Varying an Antibody Fv Against a 4Fe-4S Wbl-Type Protein

A methionine, its flexible, greasy side chain projecting from a helix, marked the site on this target, a 4Fe-4S Wbl-type domain-containing protein from Actinomycetes. Around it lay a neighboring helix rich in proline and a loop bearing adjacent glutamates. The binder was an antibody Fv, numbered here sequentially along its heavy and light chains. Every structure and every effect on binding was computed rather than measured.

Target sequence: MRAPAKNPCGTCPYRTDVPAGVWHPEEYAKLPPFDRDTASQPPGLFLCHQQDQRVCAGWAGCHDMEESLGVRVAALTGVAEDVIEAVLDYVSPVPLFASGEEAARHGMSGVEEPPDPARKAIDNLTRKRQARLQREQDSDSTH

Starting design: VH: QVQLQQSRAELARPGASVKMSCKASGYTFTNNDIQWVKQRPGQALEWIGYIDLDDGETKNNQKFKDKATLTADKSSSTAYMQLSSLTSDDSAVYYCAREYRLRAYWGQGTTLTVSS VL: DIVLTQSPAILSVTPGDSVSLSCRASQSVDLYFHWYQQRSHESPRLLITYVWYAPSGIPSRFSGNGSGTDFTLNINSVETEDFGMYFCQQNLNGISTFGGGTKLEIK

This is the structural model for those sequences.
């Protein structure tokens, strides 16, 4: 488990400058539950889609992490203390939406017909995914 | 343009089996789940299960675990549902459906009548 | 199993009235909650997905709201084409259930 990056990633739905419609609707639907009171939140950390096993900086910056159920569970289940501290202390250097609900409403608004910047971001993510899958296929060897 | 074309109405006797189909056109590589739904006349919709056309993975309503078997043929983009040990309670319209980019697409329904 | 309870079972209205249909889940379904319309002898039609999102082509008089366990479909100024059945649906964790339906009928 890796601490949040300094900047939220380039497709982070919590950023106000990321185009709508980059993500699948099921991913946007995961955002509003983290706005709830602690006991009603999902019990896990929200991870960045672009950076393997890294806590989403936008998520950490959008919420009061002292009230995060996911952070409390992570602390109790052996996530490194420096990662927990980094999440608790995180402050986003870029503007974020005020809530996961606001971020989800924005993101979903572009899903049916993605605008040009979202289409470019989707194409780039698809290319990265295909390159990763090709490396995995090349590393599989059977005789 | 996504469309779901279902097979024709079926008439069957109690104890028989039937297999109905749902052919998807306009196939996309994301969210390939085909949902199956039962509706008896004048009754509510009832979820049977889904099958992923891409890898054949299924999830079933436990109520239908021994009644409905879901299969798929990826090469023809067709989902199948087999209903076994038919009774009059199986007389219904059966729909297939899918979701793509926040829109839902429903087949026209296949009517099954189970009668002696 | 997550049970969805719709109320009322029948709602009789005059065209032009504004109405709200209720659906309550037996446990939280987060935002995996949807509304369908079904007119006589037709396949169901998705009206609202993810609690509040209206797909393209859905008239603006339809709106949805709610959270967790309590959900509402609003129809502002009912039109004659709106009469029929309305079903709520949840699909949390890929397991789906439907409510029993609300019949919207002319008074």
């Amino acid at each position: 488990m890796r601490a949040p990056a300094k900047n939220p990633c380039g497709t982070c739905p919590y950023r106000t400058d990321v185009p709508a419609g980059v993500w699948h609707p099921e991913e946007y639907a995961k955002l509003p539950p983290f706005d709830r009171d602690t006991a009603s939140q999902p019990p896990g950390l929200f991870l960045c889609h672009q950076q393997d096993q890294r806590v989403c900086a936008g998520w950490a910056g959008c919420h009061d992490m002292e009230e995060s159920l996911g952070v409390r569970v992570a602390a109790l289940t052996g996530v490194a203390e420096d990662v927990i501290e980094a999440v608790l202390d995180y402050v986003s250097p870029v503007p974020l939406f005020a809530s996961g609900e606001e971020a989800a409403r924005h993101g979903m608004s572009g899903v049916e017909e993605p605008p040009d910047p979202a289409r470019k971001a989707i194409d780039n993510l698809t290319r990265k995914r295909q390159a990763r899958l090709q490396r995995e296929q090349d590393s599989d060897s059977t005789h | 343009q996504v469309q779901l074309q279902q097979s024709r109405a079926e008439l069957a006797r109690p104890g028989a089996s039937v297999k109905m189909s749902c052919k998807a056109s306009g196939y996309t590589f994301t969210n390939n789940d085909i949902q199956w739904v039962k509706q008896r006349p004048g009754q509510a919709l009832e979820w049977i299960g889904y099958i992923d056309l891409d890898d054949g993975e299924t999830k079933n309503n436990q109520k239908f675990k021994d009644k409905a078997t879901l299969t798929a043929d990826k090469s023809s983009s067709t989902a199948y549902m087999q209903l076994s040990s038919l009774t009059s309670d199986d007389s219904a319209v059966y729909y297939c459906a899918r979701e793509y980019r926040l829109r839902a697409y429903w087949g026209q329904g296949t009517t099954l009548t189970v009668s002696s | 199993d997550i049970v969805l309870t719709q109320s009322p079972a029948i709602l009789s209205v005059t065209p032009g009235d504004s109405v709200s249909l209720s659906c309550r889940a037996s446990q939280s379904v987060d935002l995996y909650f949807h509304w369908y319309q079904q007119r006589s002898h037709e396949s169901p039609r998705l009206l609202i997905t993810y609690v509040w999102y209206a797909p393209s082509g859905i008239p603006s008089r339809f709106s949805g709201n709610g959270s967790g366990t309590d959900f509402t479909l609003n129809i502002n100024s009912v039109e004659t084409e709106d009469f029929g059945m309305y079903f709520c649906q949840q699909n949390l964790n890929g397991i789906s259930t439907f409510g029993g339906g609300t019949k919207l009928e002319i008074k």

Each trial was made on the incumbent, the best design up to that point, and compared with it.

Trial 1 made the mutations light Y53K+P55H in CDR-L2. Y53 had rested against target M108 and E112 and hydrogen bonded to E112, while P55 only grazed that glutamate. Predicted binding was greatly reduced, and the variant could not be placed reliably on the target. Lysine might seem a natural partner for glutamate, but it lacks tyrosine's flat face, and replacing proline can loosen a loop. Either change could have been responsible.

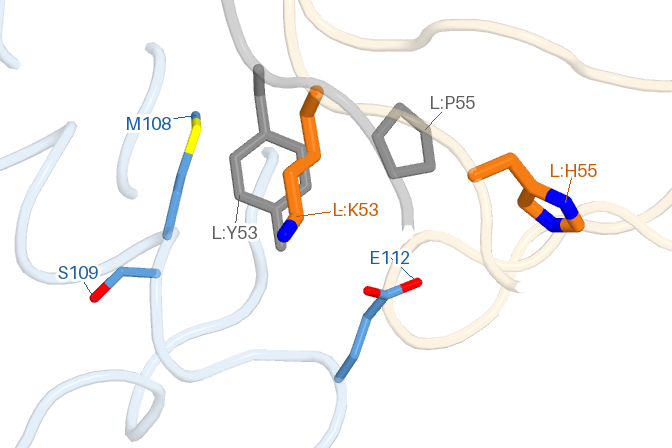
Light Y53K+P55H near target M108, S109 and E112, with old side chains gray, new ones orange and target residues blue, as in all the close-ups. Each close-up shows one of several predicted models, with close polar atoms joined by dashes; the discussion ignores those that don't recur across predictions.

In trial 2, light W52D replaced a tryptophan that lay against target R105 and M108. The variant came out far behind in the prediction, with no dependable binding mode. Although aspartate could in principle pair with the arginine, this spot probably needed the broad ring to cover the methionine and the arginine's hydrocarbon stem.

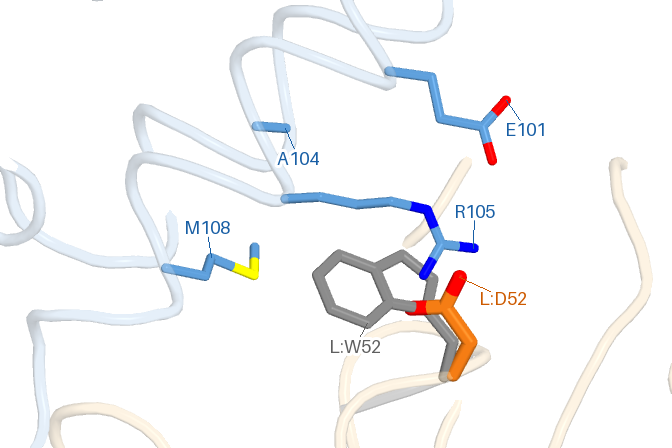
Light W52D, laid onto the earlier pose, beside target E101, A104, R105 and M108.

Trial 3 tested light S56L, at a serine that hydrogen bonded to target E112 through both backbone and side chain. It ranked worse. Leucine kept the backbone bond and touched target E112 and E113, while the pose shifted and light Y32 reached target E26. Nonpolar contact with acidic residues was apparently a poor exchange for the hydroxyl's bond.

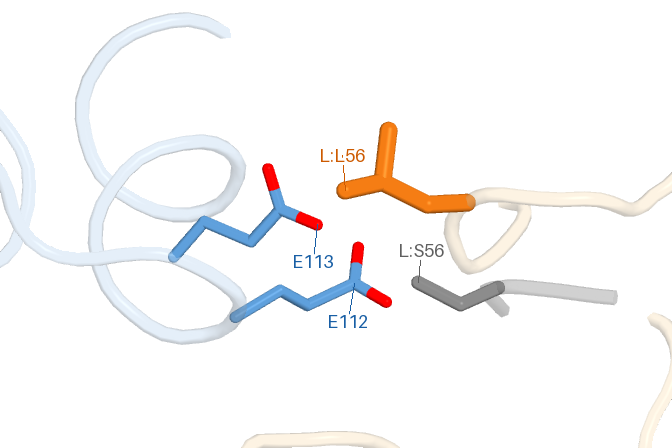
Light S56L next to target E112 and E113.

Light Y50I, in trial 4, changed a tyrosine that spanned target P25, A29 and M108. Predicted binding was sharply reduced, and no trustworthy pose emerged. Isoleucine is hydrophobic too, but its short, branched shape probably could not bridge the two helices as a ring did.

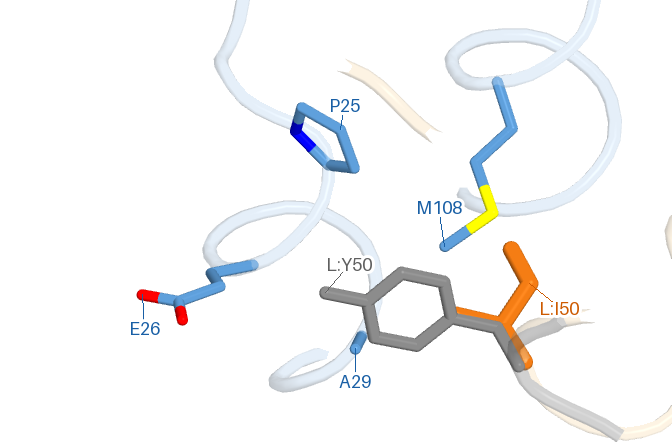
Light Y50I, laid onto the earlier pose, among target P25, E26, A29 and M108.

Trial 5 introduced heavy T30Q in CDR-H1, where the threonine had no consistent contact with the target. Predicted binding was improved, and the variant became the incumbent. Glutamine made no lasting contact either, but the pose shifted and light Y32 gained a hydrogen bond to the backbone of target E26. The benefit seemed indirect, and the contacts did not reveal how it arose.

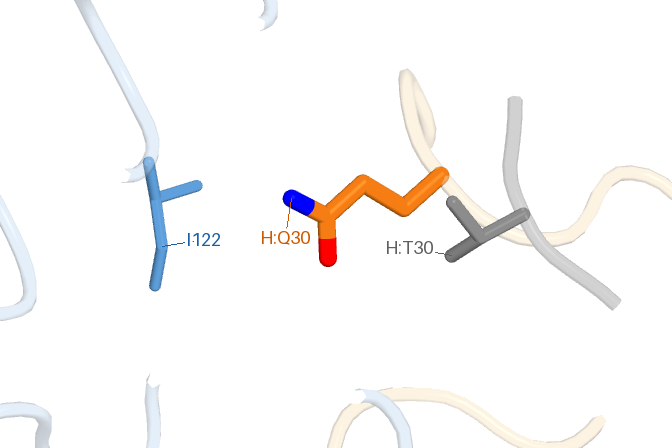
Heavy T30Q and target I122.

Trial 6 made heavy F29S at the adjacent position, which also lacked a stable target contact. This variant ranked worse. Serine stayed clear of the target, but the pose moved: heavy R101 lost its hold on target V111 and approached the like charge of target R119, and heavy R103 lost its packing against target E112. New contacts from heavy R101 to target E112 and heavy L102 to target M108 did not compensate. The phenylalanine may have helped set the binder's orientation.

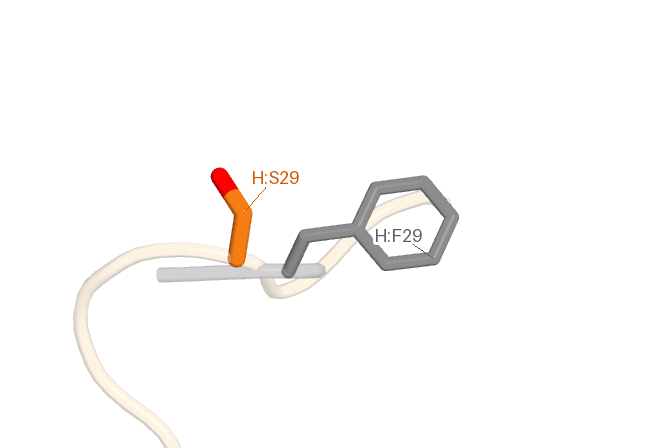
Heavy F29S, with the old binder laid onto the new pose and no target residue near enough to draw.

In trial 7, heavy L102G removed a CDR-H3 side chain that sat against target P25 and V111. The design fell behind in the prediction. Glycine merely brushed P25, and although light W52 reached target A104, light L31 and Y32 lost contacts with target E26, A29 and P32. Leucine probably filled a nonpolar gap and steadied the neighboring light chain contacts.

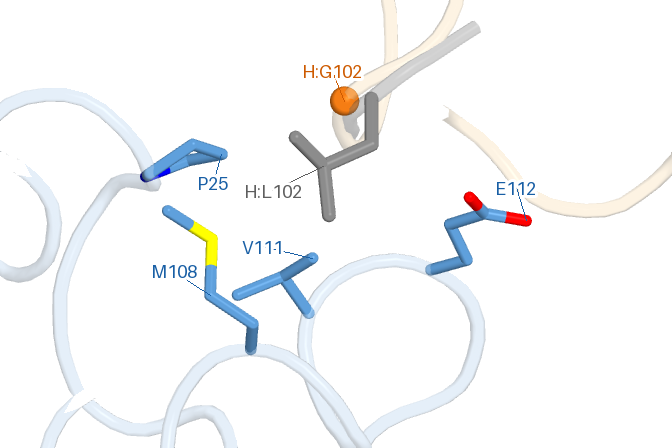
Heavy L102G with target P25, M108, V111 and E112.

Trial 8 combined heavy N31Y+light Y50F. The asparagine had no regular partner on the target, whereas the tyrosine now touched target P25, E26, A29 and M108. The pair came out ahead in the prediction, and both mutations entered the incumbent. Light F50 kept the tyrosine's contacts without the hydroxyl, and heavy Y31 settled against target H24 and P25, both good partners for an aromatic ring. Heavy F29 also reached target T126, and heavy D54 formed a salt bridge with target R129, though CDR-H3 gave up some contact with target V111 and E112. A wider heavy chain footprint was a plausible explanation, but this trial could not divide the credit.

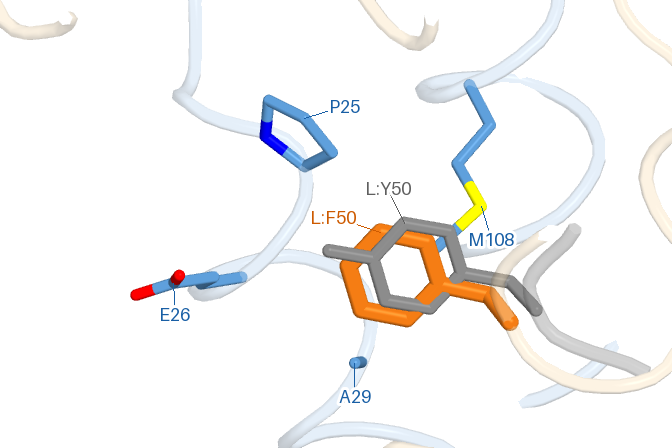
Light Y50F against target P25, E26, A29 and M108.

Trial 9 tested light D30A+L31K in CDR-L1. D30 had touched target P33 and formed a salt bridge with target R36, and L31 had lain on target A29 and P32. The variant ranked far worse and could not be docked with confidence. It removed a charge partner for R36 and put a positive charge on a nonpolar patch nearby, either of which might have done the damage.

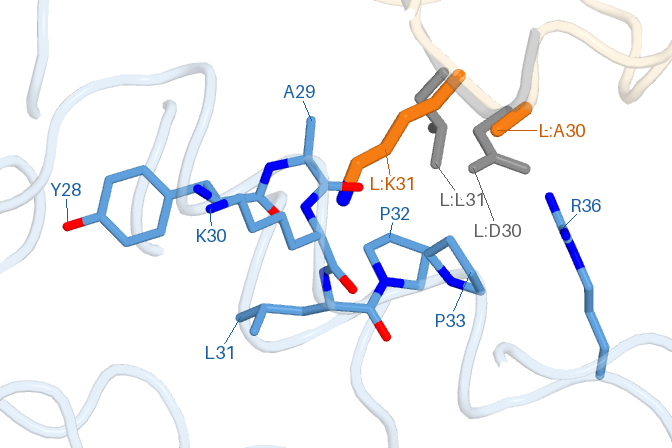
Light D30A+L31K, laid onto the earlier pose, along target Y28 to P33 and R36.

Heavy Y27R, in trial 10, altered a tyrosine that only skimmed target T126, R129 and Q130. Predicted binding was greatly reduced. Arginine found no steady partner, while heavy F29 lost target T126 and heavy Y31 lost target P25. So large an effect from so faint a contact suggested that the tyrosine supported the shape of CDR-H1.

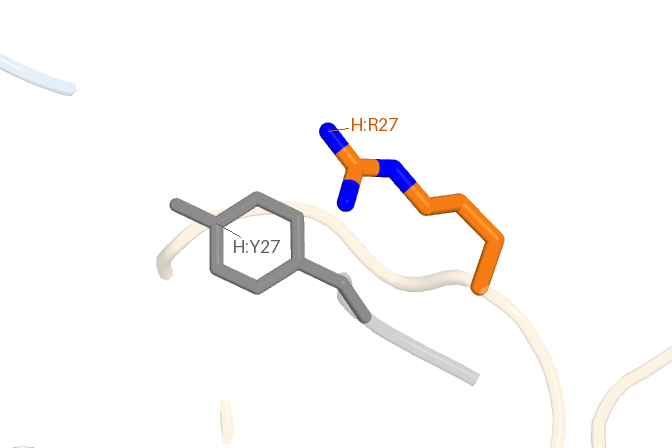
Heavy Y27R, with the old binder laid onto the new pose and no target residue within drawing range.

Trial 11 made heavy Y31I, replacing the ring that rested on target H24 and P25. It finished far behind in the prediction. Isoleucine held no lasting contact, and the heavy F29 contact with target T126, the heavy D54 salt bridge and the light D30 contact with target P33 all disappeared, although heavy R101 regained its bond to the target V111 backbone. As neither asparagine nor isoleucine engaged the target here, the tyrosine's reach and flat face probably mattered.

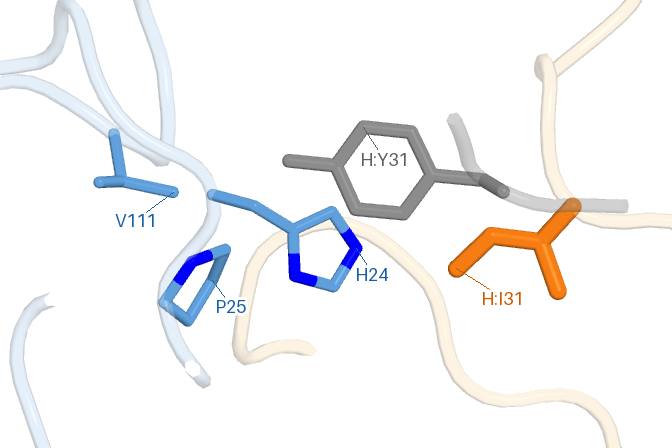
Heavy Y31I near target H24, P25 and V111.

Trial 12 returned to heavy F29S, with the phenylalanine now lying against target L125, T126 and R129. Predicted binding was essentially unchanged, and the incumbent stayed. Serine kept only a glancing contact with T126, so the ring's packing apparently contributed little. The same mutation had been costly in trial 6, perhaps because heavy Y31 was not yet there to hold the loop against the target.

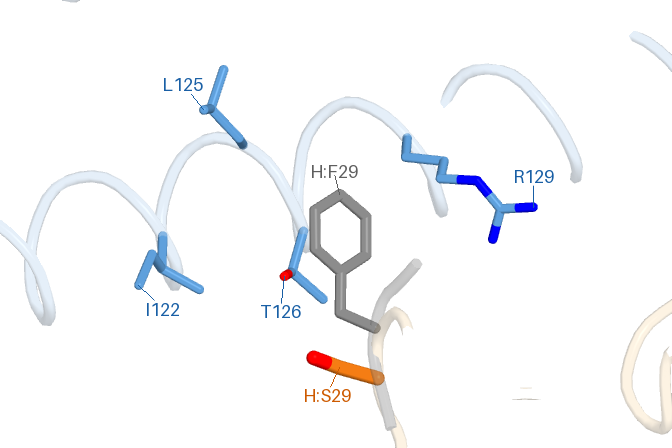
Heavy F29S beside target I122, L125, T126 and R129.

Trial 13 paired heavy R101V+light F50I. The arginine had touched target V111 and P114, close to the like charge of target R119, and the phenylalanine had covered target P25, E26, A29 and M108. The variant ranked far worse, without a reliable pose. Isoleucine at light 50 had already been very damaging alone in trial 4, so the lost ring may have sufficed, and the effect of valine remained unknown.

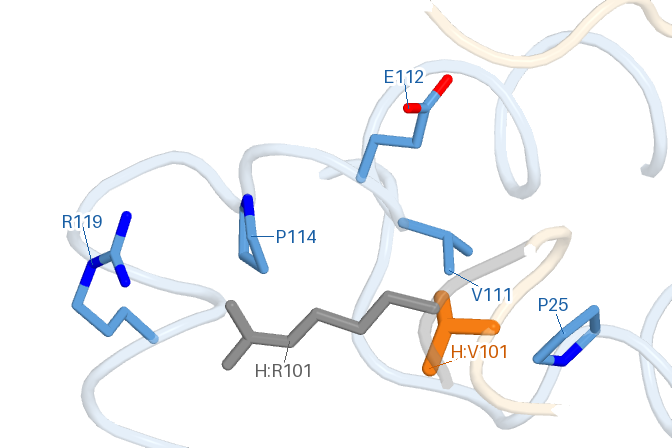
Heavy R101V, laid onto the earlier pose, with target P25, V111, E112, P114 and R119.

In trial 14, heavy Y27E placed an acid where the tyrosine lightly touched target T126, R129 and Q130. Predicted binding was reduced. Glutamate did not pair with R129 or any other target residue. Heavy F29 again lost target T126 and the heavy D54 salt bridge broke, while heavy R103 regained its packing against target E112. With both charges disfavored here, loss of the ring's support for the loop was the likelier common cause.

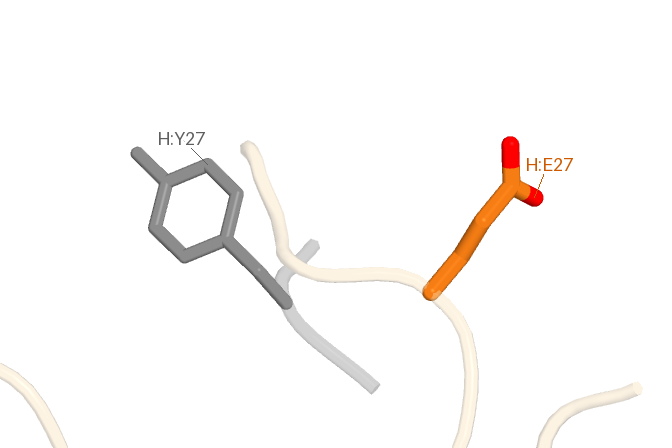
Heavy Y27E, with the old binder laid onto the new pose and no target residue close enough to show.

Trial 15 introduced light L31W, at the leucine lying on target A29 and P32. It ranked better and became the incumbent. Tryptophan kept those contacts and extended to target E101, A104, R105 and M108. Heavy R101 recovered its bond to the target V111 backbone and heavy R103 its packing against target E112, while light Y53 lost its own packing there. The large indole probably filled space between the two helices that leucine had left empty.

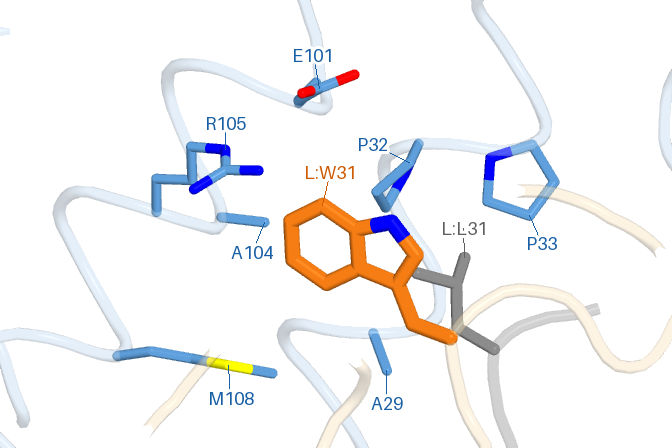
Light L31W among target A29, P32, P33, E101, A104, R105 and M108.

Trial 16 tested heavy E99M+R101W. E99 had sat near the like charge of target E26, while R101 had hydrogen bonded to the backbone of target V111 and E112 and lain against V111 and P114. Predicted binding was severely reduced. Methionine made no consistent contact, and tryptophan turned to target H24 and P25. In the shifted pose, light Y53 gained packing against target M108 and E112, but light W31 lost target E101 and M108, and heavy R103 lost packing against E112. Losing the arginine's backbone bonds may have outweighed any relief of repulsion, though neither mutation was tested alone.

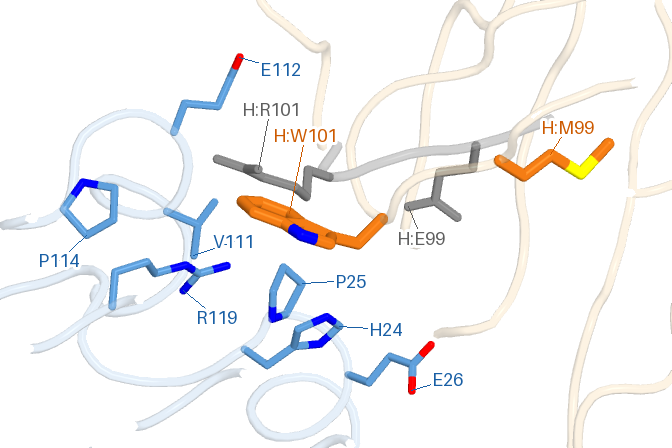
Heavy E99M+R101W with target H24, P25, E26, V111, E112, P114 and R119.

The best design overall was that of trial 15, carrying heavy T30Q+N31Y and light L31W+Y50F. It ranked far better than the starting design, and its interface was predicted with confidence.

Final design: VH: QVQLQQSRAELARPGASVKMSCKASGYTFQYNDIQWVKQRPGQALEWIGYIDLDDGETKNNQKFKDKATLTADKSSSTAYMQLSSLTSDDSAVYYCAREYRLRAYWGQGTTLTVSS VL: DIVLTQSPAILSVTPGDSVSLSCRASQSVDWYFHWYQQRSHESPRLLITFVWYAPSGIPSRFSGNGSGTDFTLNINSVETEDFGMYFCQQNLNGISTFGGGTKLEIK

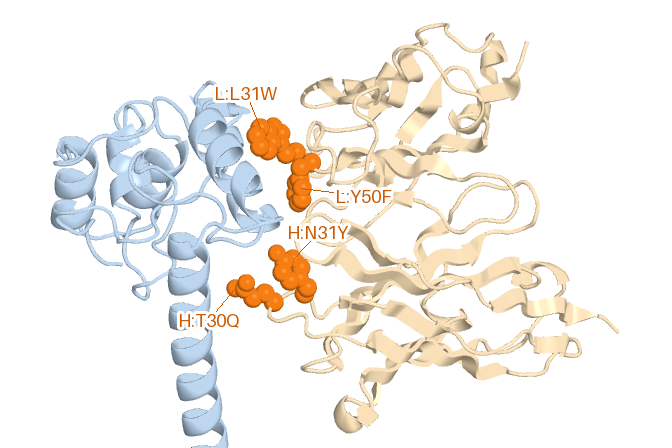
The final complex, with the target pale blue, the binder pale orange and side chains that differ from the start as orange spheres.

The predictions favored broad aromatic side chains over the surface formed by target P25, A29, P32, R105 and M108: tryptophan at light 31 and 52, and phenylalanine or tyrosine at light 50. On the heavy chain, they favored tyrosine at 31 against target H24 and P25, and leucine at 102 between target P25 and V111. Heavy Y27 and Q30 seemed to help indirectly, while heavy F29 mattered little in the later background.

The edges of the site were matched by polar partners. Target E112 accepted hydrogen bonds from light Y53 and S56 and, along with E113, formed salt bridges with heavy R103. Heavy R101 bonded to the backbone of that loop, and light D30 paired with target R36. Of these binder residues, only light S56 was tested alone, so the case for the others was less direct.

The predictions disfavored trading rings for isoleucine at light 50 or heavy 31, emptying heavy 102, and replacing the light 56 hydroxyl with a greasy side chain. They also disfavored putting a charge in place of light W52 or heavy Y27, even with an opposite charge nearby on the target.